# Varying an antibody against a shikimate dehydrogenase family protein

The surface covered by this antibody Fv consisted of a short helical stretch, rich in small side chains, and nearby loops with a mix of polar, charged and hydrophobic residues. It belonged to a shikimate dehydrogenase family protein from Actinomycetes. All structures and binding effects here were computed, and none was measured.

Target sequence: MTGPDISGTTRLYAVLGDPVAQVRAPGLLNPLFARLGTDAVVVPVHVRPDGLAEVVRGLMRAGNVDGLLVTVPHKAAVCALVDELGPTAAVTGTANAVRRRVDGRLYAENFDGLGFVRGQQAADETE

Starting antibody: VH: EVQLVQSGAEVKKPGSSVKVSCKASGYTLSDSHISWVRQAPGQGLEWMGVILPYEGVTNYAQKFQGRVTITADESTSTAYMELSSLRSEDTAVYYCARIELGRSASLSYWGQGTLVTVSS VL: NFMLTQPHSVSESPGKTVTISCTRSSGSISSYGVQWYQQRPGSAPTTVIYENSKRPSGVPDRFSGSIDSSSNSASLTISGLKTEDEADYYCQSYDSSAGRLVFGGGTKLTVL

Residues are numbered sequentially along each chain, without an antibody numbering scheme. Antibody residues carry VH or VL, and residues without a chain label belong to the target. The helical stretch ran from Pro87 to Thr92, while the loops supplied Thr71 to Lys75, Thr94, and Asn110 to Asp112. Each step added one mutation to the best design so far and was compared with it.

## Step 1: VH A105V

VH Ala105 in CDR-H3 rested against Pro87. Replacing it with valine had a strongly negative predicted effect, so alanine stayed. The variant could not be placed reliably on the target, which left the cause uncertain, though a branched side chain may have been too bulky here.

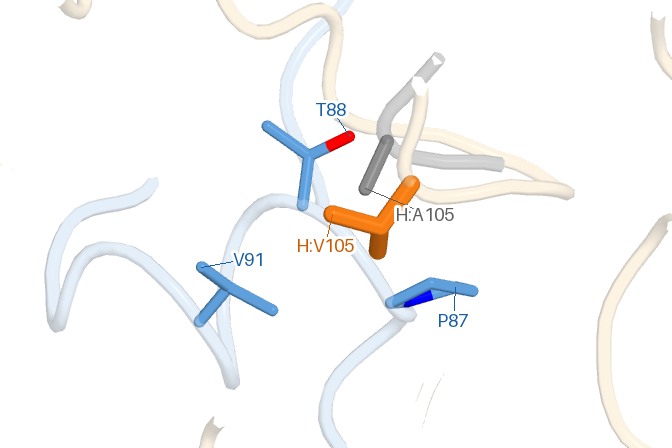
VH A105V laid onto the earlier pose near Pro87, Thr88 and Val91, with the old side chain gray, the new one orange and target residues blue. These views use one predicted model apiece and draw its polar contacts as dashes; a bond that most other predictions lack is treated as absent in the text.

## Step 2: VL Y32H

VL Tyr32 in CDR-L1 also lay against Pro87. With histidine there, predicted affinity was essentially unchanged, and tyrosine was retained. Histidine made no consistent contact, suggesting that the tyrosine's packing contributed little. Elsewhere, VH His33 reached Thr88 and VH Gly102 lost its backbone hydrogen bond to Asn110.

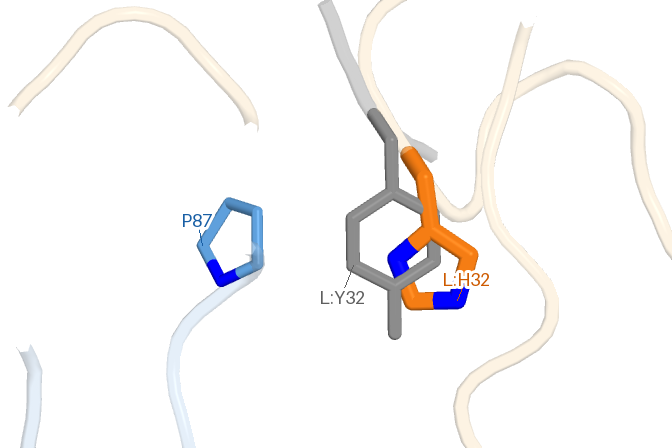
VL Y32H beside the target's Pro87.

## Step 3: VH Y54E

Glutamate replaced VH Tyr54, a CDR-H2 residue touching Val72. The variant was predicted to bind much more tightly and became the best design so far.

VH Glu54 kept the Val72 contact and formed a salt bridge with Lys75. Its neighbor, VH Glu55, gained contact with Pro73 and hydrogen bonds to the backbone of His74 and Lys75. Pairing carboxylates with this lysine-bearing loop probably outweighed the losses in CDR-H3, where VH Leu101 left Phe111 and VH Gly102 lost its bond to Asn110.

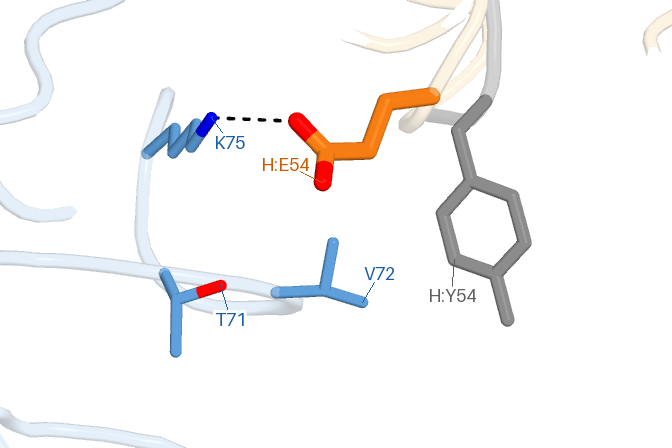
VH Y54E with Thr71, Val72 and Lys75.

## Step 4: VH I99L

VH Ile99 in CDR-H3, which sat against Thr88, was changed to its isomer leucine. The calculation strongly disfavored this mutation, and it was dropped. Leucine still touched Thr88, and the contacts lost in step 3 returned, while VH Ser104 lost contact with Pro87. These shifts did not explain so large an effect, though isoleucine's branching near the backbone may have helped shape the loop.

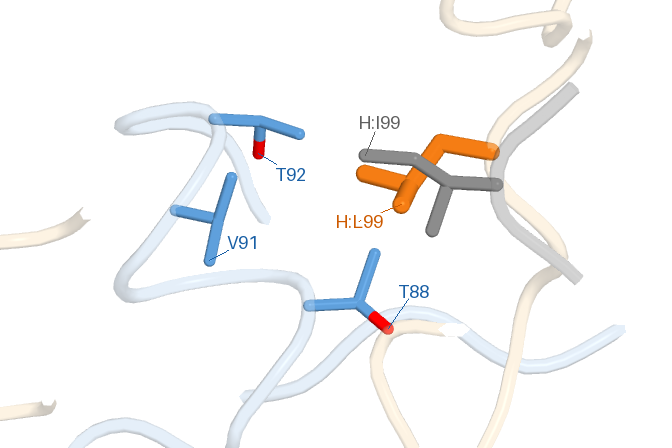
VH I99L near Thr88, Val91 and Thr92.

## Step 5: VH H33S

VH His33 in CDR-H1 touched Thr88, Thr92 and Asn110 and hydrogen-bonded to Thr94. Shortening it to serine brought a large predicted loss, so histidine remained. No reliable bound structure emerged. Serine can also form hydrogen bonds, but it probably lacked the reach and packing surface of the imidazole ring.

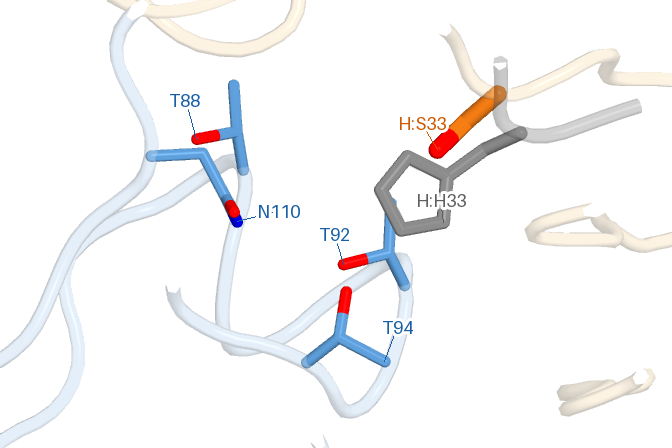
VH H33S among Thr88, Thr92, Thr94 and Asn110.

## Step 6: VL G99V

VL Gly99 in CDR-L3 only grazed Ala90 and Val91. Predicted affinity decreased with valine, and glycine was kept. The added side chain came into no firmer contact, and changes elsewhere were mixed, including the loss of VH Glu55's contact with Val72. The loop may have needed a backbone shape that glycine adopts more easily.

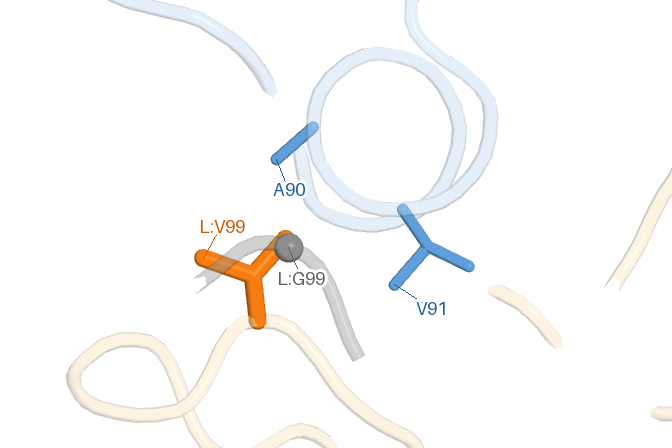
VL G99V next to Ala90 and Val91.

## Step 7: VH L101I

VH Leu101 in CDR-H3 leaned on Asn110. Isoleucine was about neutral in the calculation and was not adopted. It touched both Asn110 and Phe111, which suggested that reaching Phe111 was not enough to make a difference.

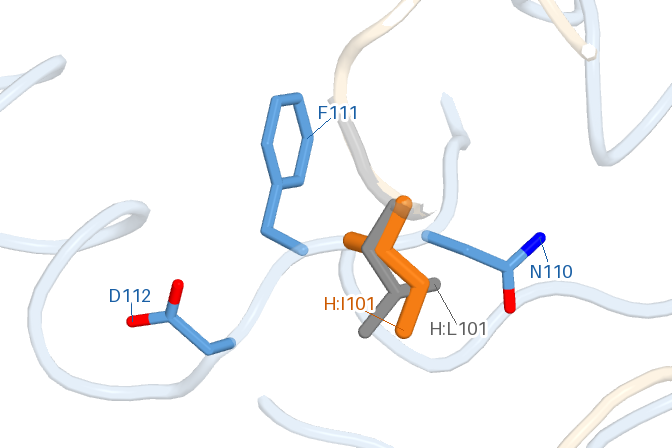
VH L101I with Asn110, Phe111 and Asp112.

## Step 8: VH L101Y

The same VH Leu101, against Asn110, was next changed to tyrosine. The predicted effect was positive, and the mutation joined VH Y54E in the best design so far. Tyrosine spanned Thr88, Asn110 and Phe111, although VH Glu55 lost a hydrogen bond to the Ala76 backbone. The broad ring probably helped by linking the helix to the loop, which neither leucine nor isoleucine had done.

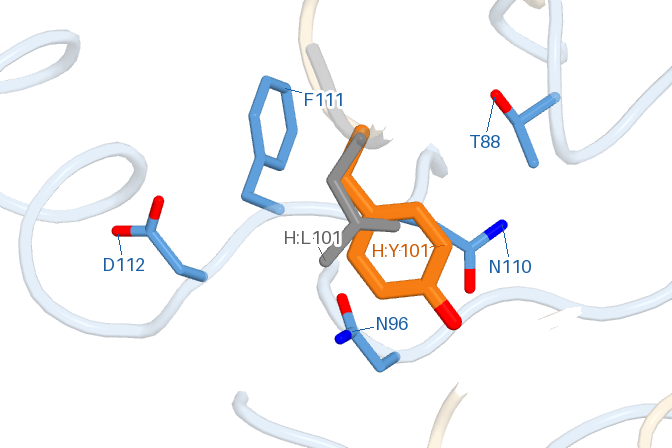
VH L101Y with Thr88, Asn96, Asn110, Phe111 and Asp112.

## Step 9: VL S96F

Phenylalanine replaced VL Ser96, a CDR-L3 residue that just brushed Ala90. This variant was predicted to bind much more weakly and was set aside. The ring packed against Ala90, and several contacts appeared elsewhere, but VL Tyr94 lost its packing on Pro87. The contacts offered no clear explanation, though the extra bulk may have disturbed CDR-L3.

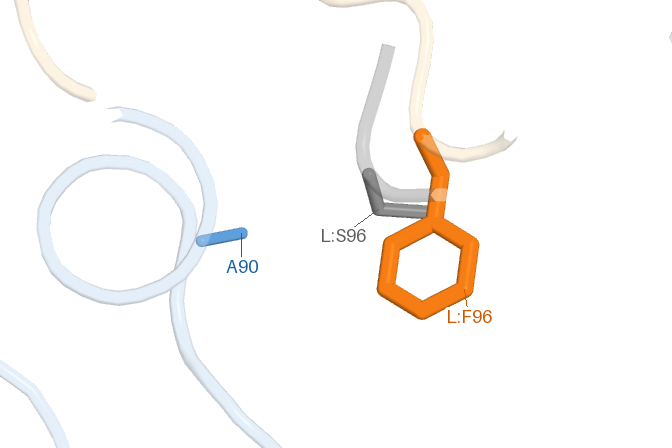
VL S96F beside Ala90.

## Step 10: VH V50I

VH Val50 in CDR-H2 touched Thr92. Enlarging it to isoleucine was disfavored by the calculation, so valine stayed. Isoleucine still met Thr92, while VH His33 gained contact with Thr88 and Asn110 and VH Ser104 left Pro87. The extra carbon found no new partner and may have nudged its neighbors.

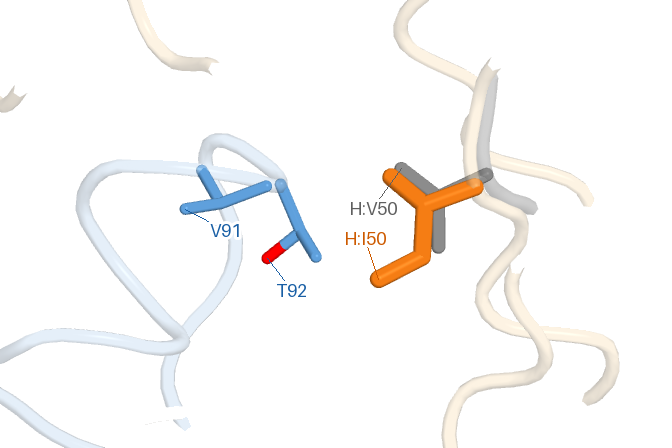
VH V50I near Val91 and Thr92.

## Step 11: VH L52D

VH Leu52 in CDR-H2, lying against Lys75 and Thr94, became aspartate. Predicted affinity increased, and the mutation was carried forward with VH Y54E and VH L101Y.

Aspartate formed a salt bridge with Lys75 and hydrogen-bonded to Thr94 while still packing against it. VH Glu54 also gained a hydrogen bond to Thr71, VH His33 touched Thr88, and VH Val50 met Val91. A carboxylate probably suited the lysine's charge and the threonine's hydroxyl better than a hydrocarbon had.

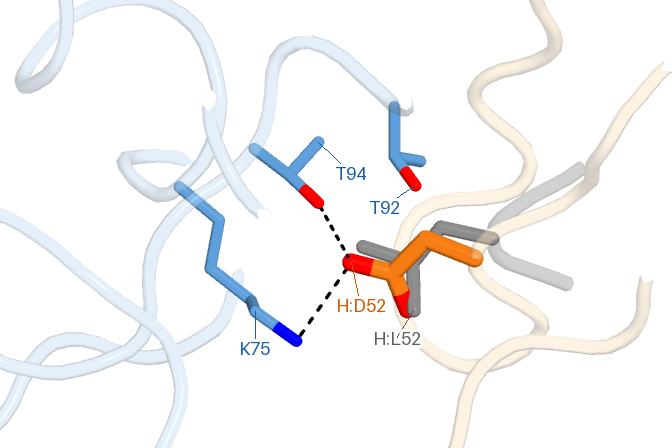
VH L52D with Lys75, Thr92 and Thr94.

## Step 12: VH E55Y

VH Glu55 in CDR-H2 touched Val72, Pro73, Lys75 and Thr94 and hydrogen-bonded to the backbone of His74 and Lys75. Tyrosine produced a large predicted loss and was not kept. It preserved most of the packing but gave up Thr94 and the hydrogen bonds. The carboxylate's ability to accept bonds from backbone amides was probably what the ring could not replace.

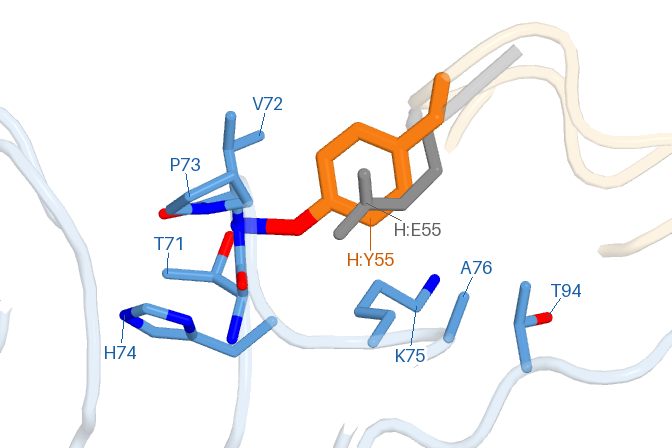
VH E55Y beside Thr71 to Ala76 and Thr94.

## Step 13: VH Y101F

VH Tyr101 covered Thr88, Asn110 and Phe111, and phenylalanine removed only its hydroxyl. Predicted binding hardly moved, so tyrosine stayed. Phenylalanine made the same contacts, although VH Glu55 lost its bond to His74. Together with steps 7 and 8, this pointed to the aromatic ring as the useful feature.

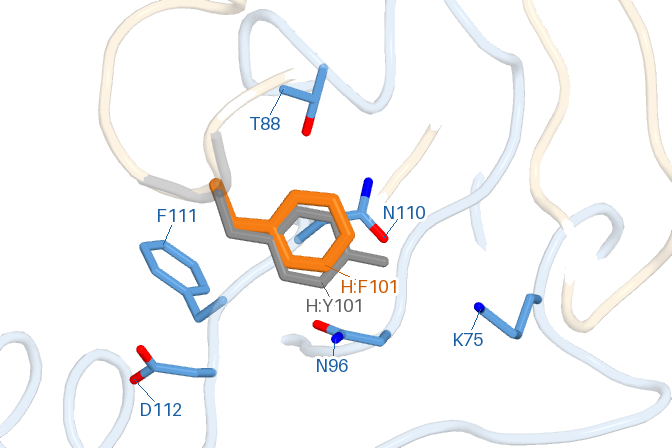
VH Y101F with Lys75, Thr88, Asn96 and Asn110 to Asp112.

## Step 14: VH N59L

VH Asn59 in CDR-H2 hydrogen-bonded to the backbone of Val91. With leucine, predicted affinity decreased sharply, and asparagine was retained. The modelled complex was too uncertain to show new contacts. Leucine is similar in size but its side chain cannot form hydrogen bonds, a plausible reason for the loss.

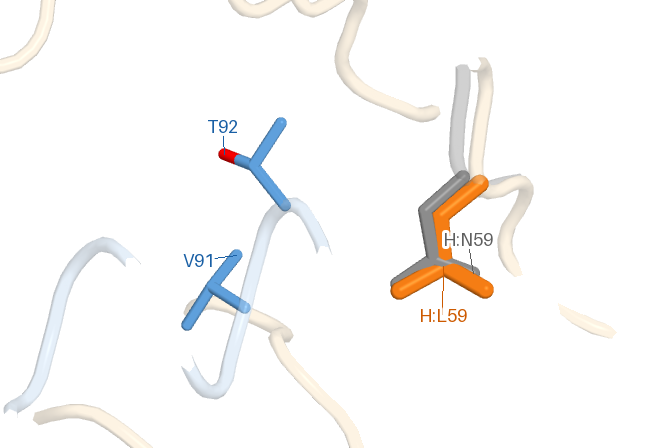
VH N59L laid onto the earlier pose near Val91 and Thr92.

## The design with VH L52D, Y54E and L101Y

The variant from step 11 ranked best overall. It had a confidently modelled interface and was predicted to bind much more tightly than the starting antibody.

Final sequence: VH: EVQLVQSGAEVKKPGSSVKVSCKASGYTLSDSHISWVRQAPGQGLEWMGVIDPEEGVTNYAQKFQGRVTITADESTSTAYMELSSLRSEDTAVYYCARIEYGRSASLSYWGQGTLVTVSS VL: NFMLTQPHSVSESPGKTVTISCTRSSGSISSYGVQWYQQRPGSAPTTVIYENSKRPSGVPDRFSGSIDSSSNSASLTISGLKTEDEADYYCQSYDSSAGRLVFGGGTKLTVL

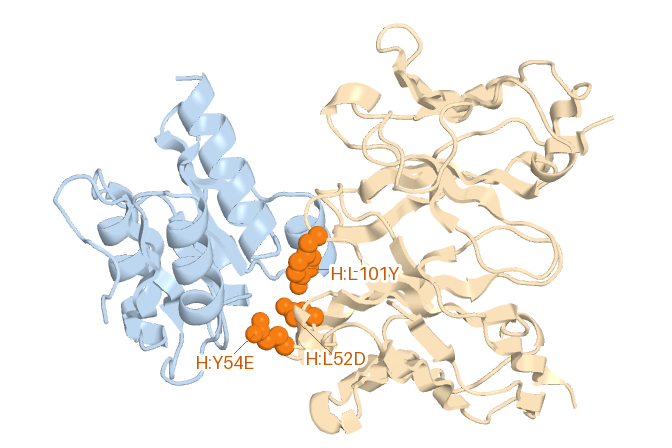
The whole final complex, with the target pale blue, the antibody pale orange and side chains that differ from the start as orange spheres.

## What this target wanted from a binder

The predictions favored acidic side chains facing the Lys75 loop. VH Asp52 and VH Glu54 paired with the lysine, while VH Glu55 bonded to the loop's backbone. At VH position 101, they favored an aromatic ring, either tyrosine or phenylalanine, spanning Thr88, Asn110 and Phe111.

Along the helix, they favored keeping the hydrogen-bonding side chains of VH His33 and VH Asn59, together with the hydrophobic shapes of VH Val50, VH Ile99 and VH Ala105. VH Trp47, VL Tyr94 and VL Leu101 completed the packing around Val91, but were never varied.

The calculations argued against removing those hydrogen bonds, enlarging or rebranching the small hydrophobic side chains facing the helix, and adding bulk at VL Ser96 or VL Gly99. Extra contact alone was a poor guide, and the predicted gains came where a side chain matched the local charge or bridged neighboring parts of the surface.